Antibody variants against a phage-like protein

The target is a phage-like protein with the sequence: MKAHVSSREYQDNGNKRIYTLTDGSVVIEYPNLPGKSRFNFFNHCGNTVHKNQQRVAMKQAVEHHKKQWKVKP

The starting antibody Fv is: VH: EVQLVQSGAEVKKPGSSVKVSCKASGGNFSIAEFSWVRQAPGQGLEWMGVIILLSGRTNYAQKFQGRVTITADESTSTAYMELSSLRSEDTAVYYCARWDYDDDSDNAVLYWGQGTLVTVSS VL: NFMLTQPHSVSESPGKTVTISCTRSSGSFRSSSVQWYQQRPGSAPTTVIYDNNKRPSGVPDRFSGSIDSSSNSASLTISGLKTEDEADYYCQSKDIVELGEVFGGGTKLTVL

A model of the two together, with the target as the first chain:
Amino acid sequence: MKAHVSSREYQDNGNKRIYTLTDGSVVIEYPNLPGKSRFNFFNHCGNTVHKNQQRVAMKQAVEHHKKQWKVKP
Amino acid sequence: EVQLVQSGAEVKKPGSSVKVSCKASGGNFSIAEFSWVRQAPGQGLEWMGVIILLSGRTNYAQKFQGRVTITADESTSTAYMELSSLRSEDTAVYYCARWDYDDDSDNAVLYWGQGTLVTVSS
Amino acid sequence: NFMLTQPHSVSESPGKTVTISCTRSSGSFRSSSVQWYQQRPGSAPTTVIYDNNKRPSGVPDRFSGSIDSSSNSASLTISGLKTEDEADYYCQSKDIVELGEVFGGGTKLTVL
């Protein structure tokens, strides 16, 4: 089963966005930073995710969540 | 296995700066995380900051904000910590510590350098 | 931001078992992310427990770690104490939201 966003939290006036996924992993987004600095990825143990395929899947879960949030009435 | 070798001891005057190096061997430098931790004589471990090479992010403990700069040079596999505006209470052993992983799971183990004594005296 | 609190010292005889506590001041431990470090006099720290209860290669199985969610604490347990276990022990946890690390104050273990 793919993990998806179970909660989100905004800090720093929206410039730091914390997404918790259903498997306990966490994505932190800094929307104002470019490239690789925009996202940090942590597993459920709090360790940095180093495998590219896993980071891509986590980023996709965040992007899917954003699309659903924008469409909800 | 990850090995970390730090630069030698330094004696500094108050108001000056120090830059400690930490050369890494083994592991994959480009995905490493380096923390800097200091220990004053007879005291415990005090976290100073981190650089996460994969994202390029740095972060510093509030106590050191504005005085510490952590950098890394991938071409030499070396991390650096620079502390400015030194005071006598900055006399300590400064450790670099590297977070590293195996590929199989969520395992991350912190490996420690040998430490660098920085003495600040007038 | 949170603090980790450890006893200043513990002592026990060779062959016995000791437990060193590490209590978190606010919030809960995140996803089983407590590390324990041993520091012998004059030496750099070394990792004896990571991710709450895992041992690095070369660390004997008489070292174990655990979490107690009800008391918001972690424990390092050393059974079959040996004189070479005499050292300072530090707990540590990451704050991934703030990209920070918190160390406990350290516990001096004396093996009598």
């Amino acid at each position: 089963m793919k993990a998806h966003v179970s909660s989100r939290e905004y800090q720093d006036n929206g410039n730091k966005r914390i997404y918790t996924l259903t498997d306990g992993s966490v994505v932190i987004e800094y929307p104002n930073l470019p490239g690789k600095s925009r996202f940090n990825f942590f597993n459920h143990c709090g360790n940095t995710v180093h495998k590219n395929q896993q980071r891509v899947a986590m980023k996709q879960a965040v992007e899917h969540h954003k699309k659903q949030w924008k469409v909800k009435p | 296995e990850v090995q970390l070798v730090q630069s030698g001891a330094e004696v500094k005057k108050p108001g000056s700066s120090v830059k400690v190096s930490c050369k890494a061997s083994g592991g994959n430098f480009s995905i490493a995380e380096f923390s800097w931790v200091r220990q004053a004589p007879g005291q415990g471990l005090e976290w100073m900051g981190v650089i996460i090479l994969l994202s390029g992010r740095t972060n510093y403990a509030q106590k050191f904000q504005g005085r510490v700069t952590i950098t890394a040079d991938e071409s030499t596999s070396t991390a650096y910590m620079e502390l400015s505006s030194l005071r006598s209470e900055d006399t300590a052993v400064y450790y670099c510590a590297r977070w590293d992983y195996d590929d199989d799971s969520d395992n991350a183990v912190l490996y420690w350098g040998q430490g660098t004594l920085v003495t600040v005296s007038s | 931001n949170f603090m980790l609190t450890q006893p200043h010292s513990v002592s026990e005889s060779p062959g016995k078992t000791v437990t060193i506590s590490c209590t978190r001041s606010s919030g809960s431990f995140r996803s089983s992310s407590v590390q324990w470090y041993q520091q012998r006099p004059g030496s750099a720290p070394t990792t004896v427990i990571y991710d709450n209860n895992k041992r690095p290669s070369g660390v004997p199985d008489r070292f174990s770690g655990s979490i107690d969610s009800s008391s918001n604490s972690a424990s390092l347990t050393i059974s079959g104490l040996k004189t070479e276990d005499e050292a300072d022990y530090y707990c540590q946890s990451k704050d991934i939201v703030e990209l920070g690390e918190v160390f406990g104050g350290g516990t001096k273990l004396t093996v009598l």

All structures and binding outcomes described here are computed, and none was measured experimentally.

The first variant combines H:L53P and L:L99F (H: and L: mark the antibody's heavy and light chains, each numbered sequentially; target residues have no prefix). H:L53 grazes K36, and L:L99 rests on F42. The variant ranks lower than its parent, the best design so far, which is replaced only by an improvement. No reliable bound structure emerges, so contacts cannot explain the loss.

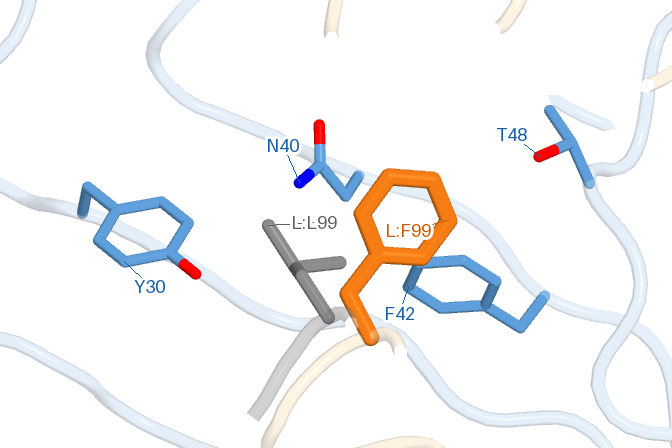
L:L99F with target Y30, N40, F42 and T48; the old side chain is gray, the new orange and the target blue. Only one of the repeated predictions is pictured each time, with dashes for its possible hydrogen bonds; the description keeps to bonds found in a majority of the models.

H:I52F and H:R57N alter CDR-H2, where the isoleucine skims N40 and T48, and the arginine lies against Y30 and L33, hydrogen-bonding to Y30. This variant is predicted to bind more tightly and becomes the parent. H:F52 meets F42, while H:N57 contacts Y30 and hydrogen-bonds to N40 and the S37 backbone. L:K94 also gains bonds to G46 and N47, although L:E98 loses its K16 salt bridge. Aromatic packing and the new bonds may both contribute.

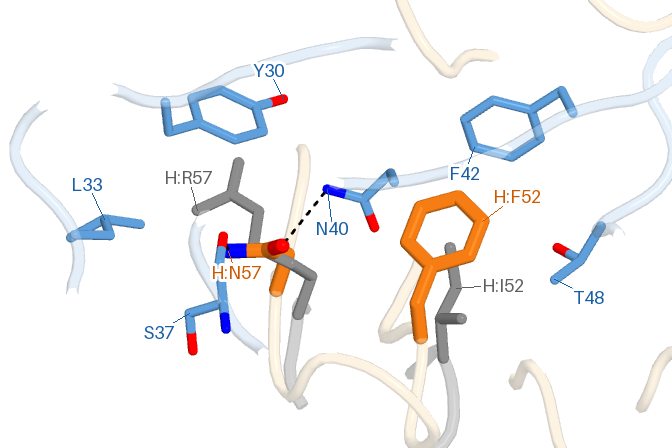
H:I52F and H:R57N with target Y30, S37, N40 and F42.

H:Y101L replaces a tyrosine that covers N47 and T48 and hydrogen-bonds to the latter, while L:E98S replaces a glutamate bonded to Q11. Predicted binding is essentially unchanged. The leucine still covers both residues, and the serine merely brushes K16. Added T48 contacts from H:E33 and H:L54 may offset the lost bonds.

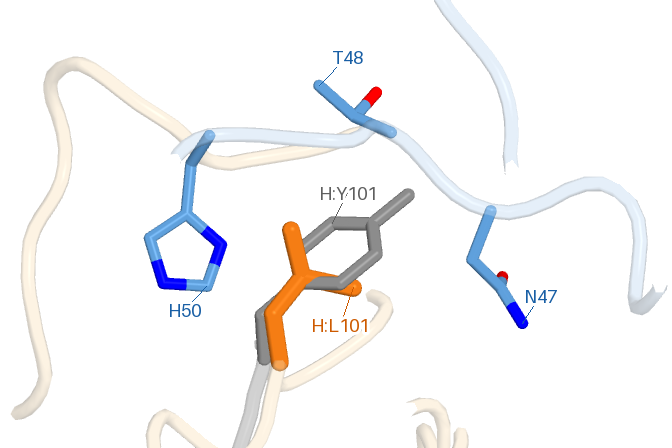
H:Y101L with target N47, T48 and H50.

H:N57P removes the asparagine bonded to S37 and N40, and L:S31L changes a serine at the edge of H44. The variant scores level with the parent. Proline sits against Y30 and N40, perhaps trading hydrogen bonds for packing, while the leucine remains peripheral.

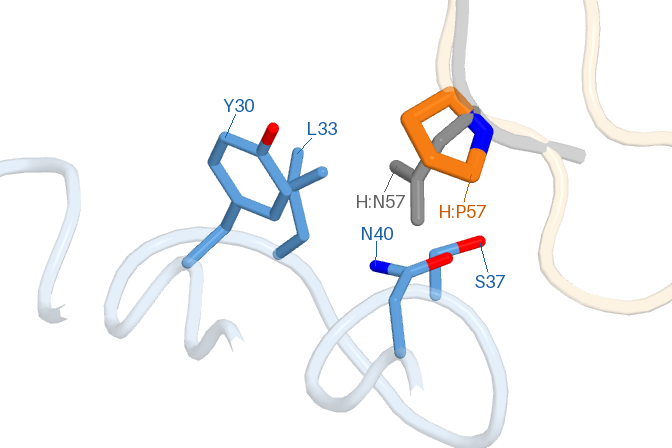
H:N57P with target Y30, L33, S37 and N40.

H:N57R reverts the same asparagine, alongside L:V97F at a position whose backbone bonds to K16. The modelled interaction holds steady. Arginine returns to Y30 and L33, phenylalanine reaches I18 and V26, and the K16 salt bridge reappears. Hydrogen bonds lost at H:57, H:Y101 and L:K94 plausibly cancel these gains.

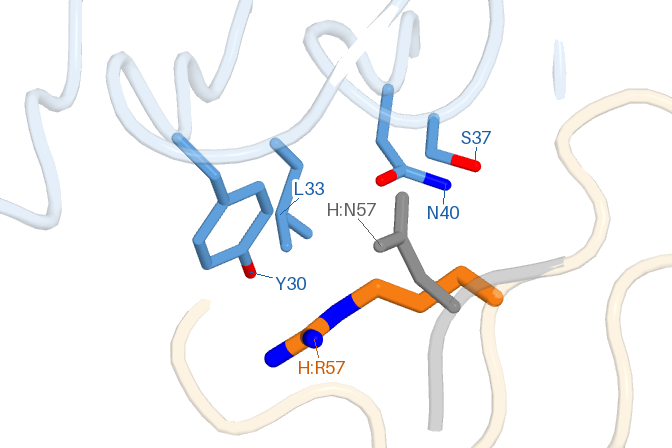
H:N57R with target Y30, L33, S37 and N40.

H:E33D shortens a side chain hydrogen-bonded to T48, and L:S32P replaces a serine lightly touching H44 and C45. The modelled interaction gets much stronger, and both mutations are carried forward. Aspartate keeps the T48 bond, and proline skims H44, C45 and G46. Such similar contacts do not explain the large gain. A less mobile acid or a stiffer CDR-L1 could help, but neither mutation is tested alone.

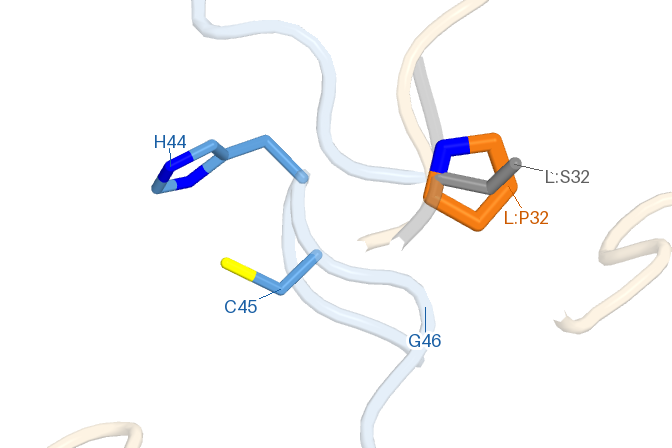
L:S32P with target H44, C45 and G46.

H:Y101L is next paired with L:K94R. The tyrosine now spans N47, T48 and H50, and the lysine bonds to N47 and the G46 backbone. Together the mutations are predicted to destabilize the complex. Leucine retains only H50, and arginine only G46, suggesting a poorer fit around this target loop.

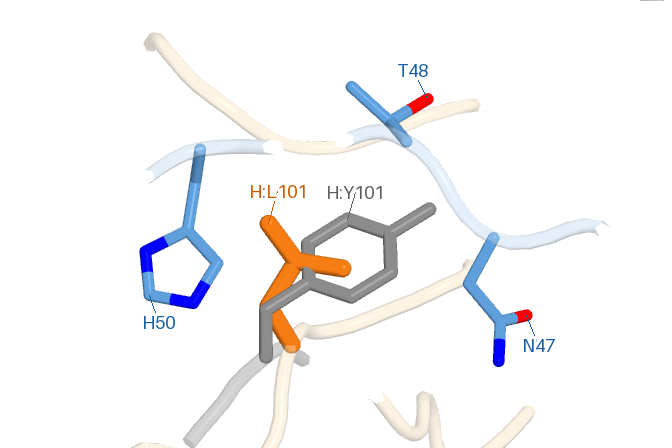
H:Y101L with target N47, T48 and H50.

H:N57L replaces the partner of S37 and N40, while H:D103Q changes an aspartate in marginal contact with H50 and K51. The ranking hardly moves. Both H:L57 and L:L99 settle against Y30, possibly compensating for the missing bonds, and the glutamine only grazes K51.

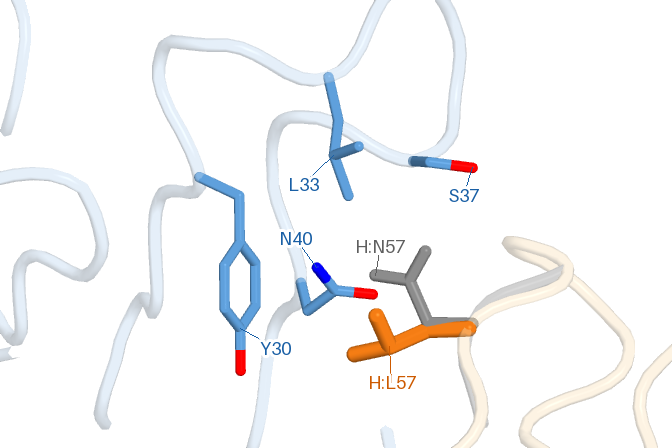
H:N57L with target Y30, L33, S37 and N40.

H:F52D and H:L54D put acids in place of residues resting on F42 and H50, respectively. The variant is predicted to bind far more weakly. H:D52 bonds to N40 and H:D54 forms salt bridges with K36 and R55, but these probably cannot repay the lost hydrophobic packing and the cost of stripping water from two carboxylates.

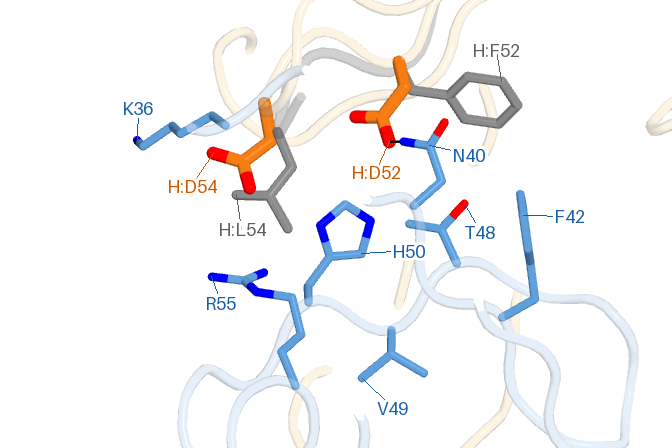
H:F52D and H:L54D with target K36, N40, F42, H50 and R55.

H:F52Q exchanges the ring on F42 for an amide, and H:D103T alters the light contact with H50 and K51. This pair scores below the parent. Glutamine bonds to T48, the threonine backbone bonds to K51, and H:Y101 leaves H50. Loss of the ring's F42 contact, shared with the preceding variant, is a likely cause.

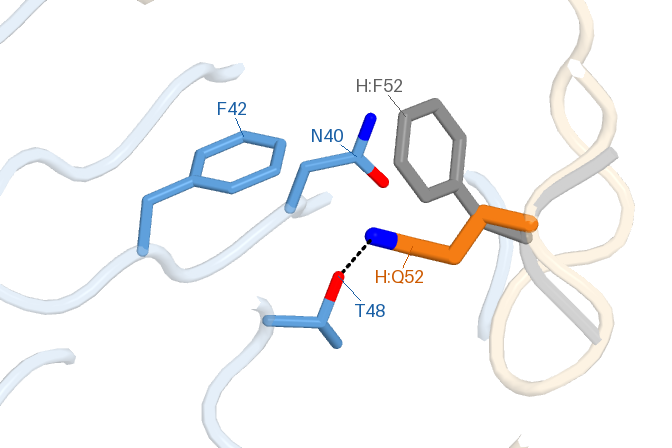
H:F52Q with target N40, F42 and T48.

L:P32Y and L:S33Y enlarge two CDR-L1 residues, a proline skimming H44 through G46 and a serine bonded to C45 backbone to backbone. Predicted affinity stays about the same. L:Y32 finds no lasting partner, while L:Y33 lies against H44 and C45, which may make up for the lost bond.

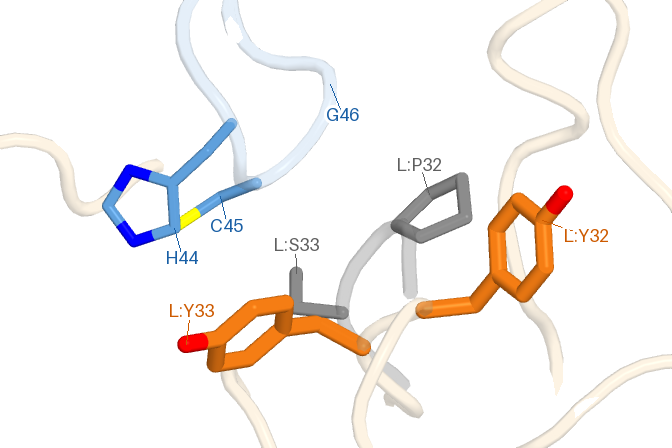
L:P32Y and L:S33Y with target H44, C45 and G46.

H:N57F changes the asparagine bonded to S37 and N40, and L:S31T a serine that brushes H44 and C45. The variant ranks alongside the parent. Phenylalanine spreads over Y30, L33 and N40, and threonine meets H44. Packing again appears able to substitute for hydrogen bonding at H:57.

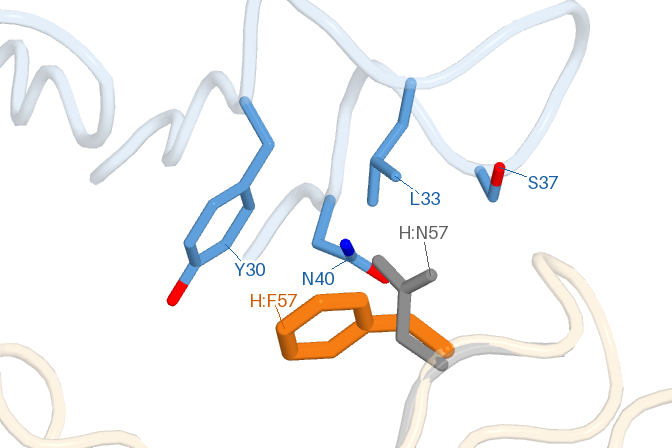
H:N57F with target Y30, L33, S37 and N40.

In CDR-L3, L:I96V trims a side chain touching V26, F42 and G46, and L:V97P changes the residue whose backbone bonds to K16. The mutations are predicted to stabilize the complex and are both kept. These contacts all persist, and L:L99 gains Y30. Proline may hold the loop in a favorable shape, though its effect cannot be separated from that of the smaller valine.

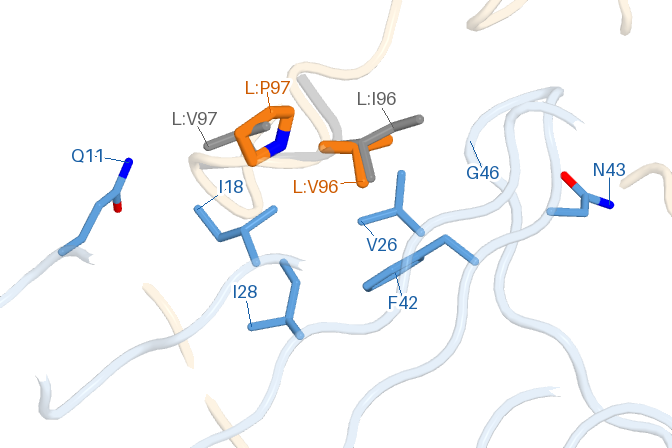
L:I96V and L:V97P with target I18, V26, F42 and G46.

H:S55L replaces a serine hydrogen-bonded to N40, and L:K94H the lysine bonded to G46 and N47. The modelled interaction gets much weaker. Leucine touches N40 and T48 without bonding, histidine keeps the N47 bond but loses that to G46, and CDR-L1 gives up contacts with C45. Disruption of these polar pairings probably contributes, with either mutation potentially responsible.

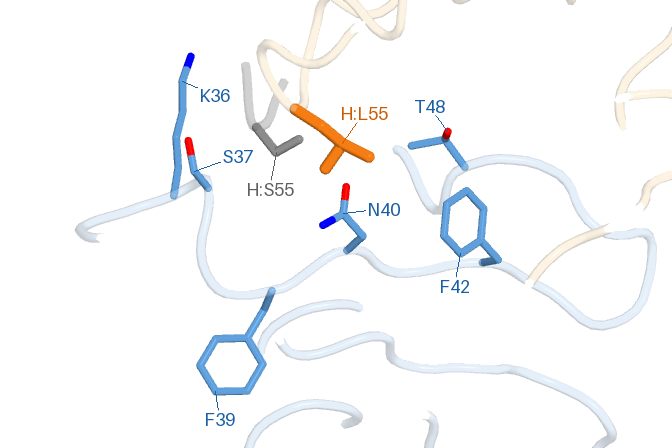
H:S55L with target S37, N40, F42 and T48.

L:S31T and L:S33D change serines that now bond to the backbones of H44 and C45, respectively. There is no clear shift in predicted binding. Threonine only grazes H44 and aspartate has no stable contact, but L:R30 moves onto C45 and G46, perhaps standing in for them.

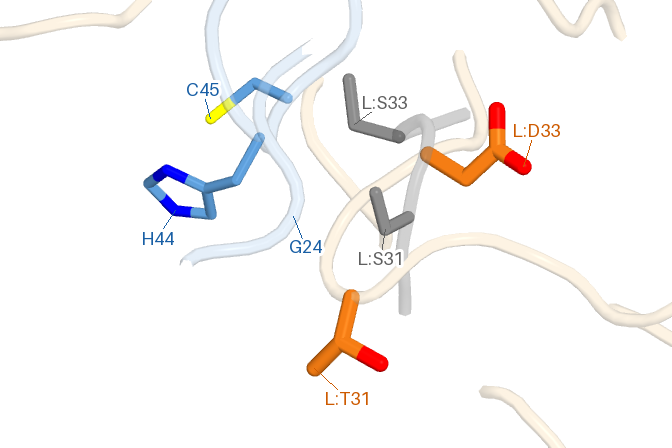
L:S31T and L:S33D with target G24, H44 and C45.

H:L54E places an acid where leucine leans on R55, while L:V96I reverts the valine touching V26, F42 and G46. The variant ranks lower. Glutamate forms a salt bridge with R55, but isoleucine lacks the F42 contact and L:L99 leaves Y30. The charge pair seems insufficient to offset the packing lost across both chains.

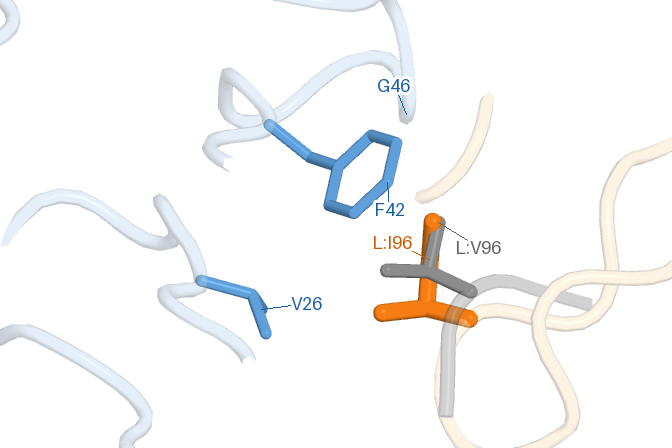
L:V96I with target V26, F42 and G46.

H:L54S shrinks the leucine on R55, and L:P97V reverts the proline whose backbone bonds to K16. This variant is predicted to bind more weakly. Serine makes only glancing contact with K36, T48 and R55. Valine keeps the K16 bond and adds I18, but L:L99 again leaves Y30. Reduced packing at H:54 or a looser CDR-L3 could account for the decline.

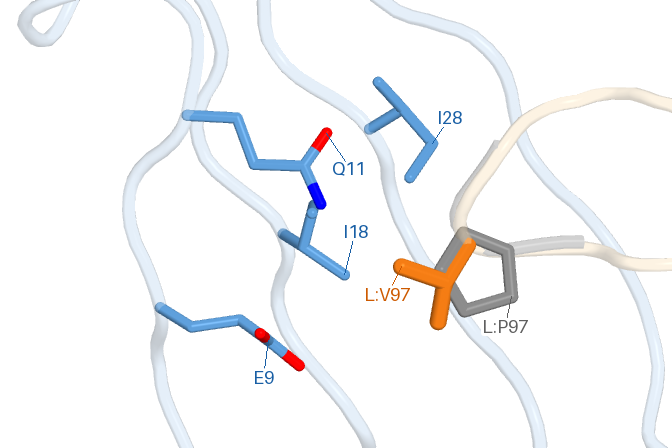
L:P97V with target E9, Q11, I18 and I28.

The best design carries H:E33D, H:I52F, H:R57N, L:S32P, L:I96V and L:V97P. It has a confidently modelled interface and is predicted to bind far more tightly than the starting antibody. Its sequence is: VH: EVQLVQSGAEVKKPGSSVKVSCKASGGNFSIADFSWVRQAPGQGLEWMGVIFLLSGNTNYAQKFQGRVTITADESTSTAYMELSSLRSEDTAVYYCARWDYDDDSDNAVLYWGQGTLVTVSS VL: NFMLTQPHSVSESPGKTVTISCTRSSGSFRSPSVQWYQQRPGSAPTTVIYDNNKRPSGVPDRFSGSIDSSSNSASLTISGLKTEDEADYYCQSKDVPELGEVFGGGTKLTVL

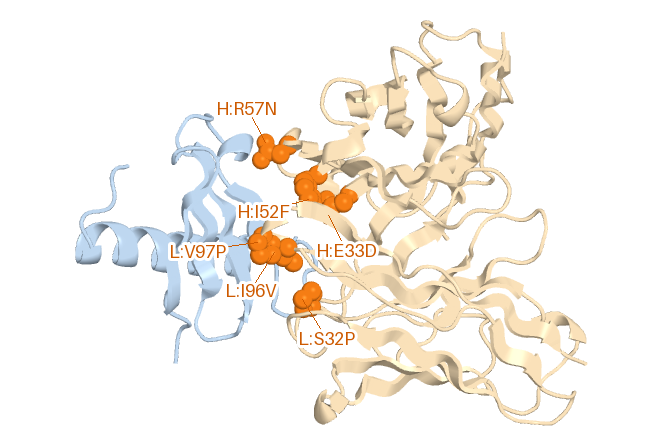
The whole complex, with the target pale blue, the antibody pale orange and side chains that differ from the start as orange spheres.

The predictions favor hydrophobic cover for the target's strand surface around V26, I28 and F42, supplied by an aromatic H:F52 and aliphatic L:V96 and L:L99. They also favor leucine at H:54, against R55. Around this packing, short polar side chains suit the target's hydrogen-bonding groups: H:D33 for T48, and H:S55 for N40. The loop from H44 to H50 is met by the ring of H:Y101 and the long, flexible L:K94, which bonds to both G46 and N47. Prolines at L:32 and L:97 accompany gains, possibly by restraining the antibody loops.

H:57 tolerates varied chemistry, as do L:31 through L:33 in the combinations tried. The predictions argue against polar replacements at H:52 or H:54, even those that create salt bridges, and against disturbing the bonds of H:S55 and L:K94. Because every mutation comes with a partner, these individual preferences remain inferences.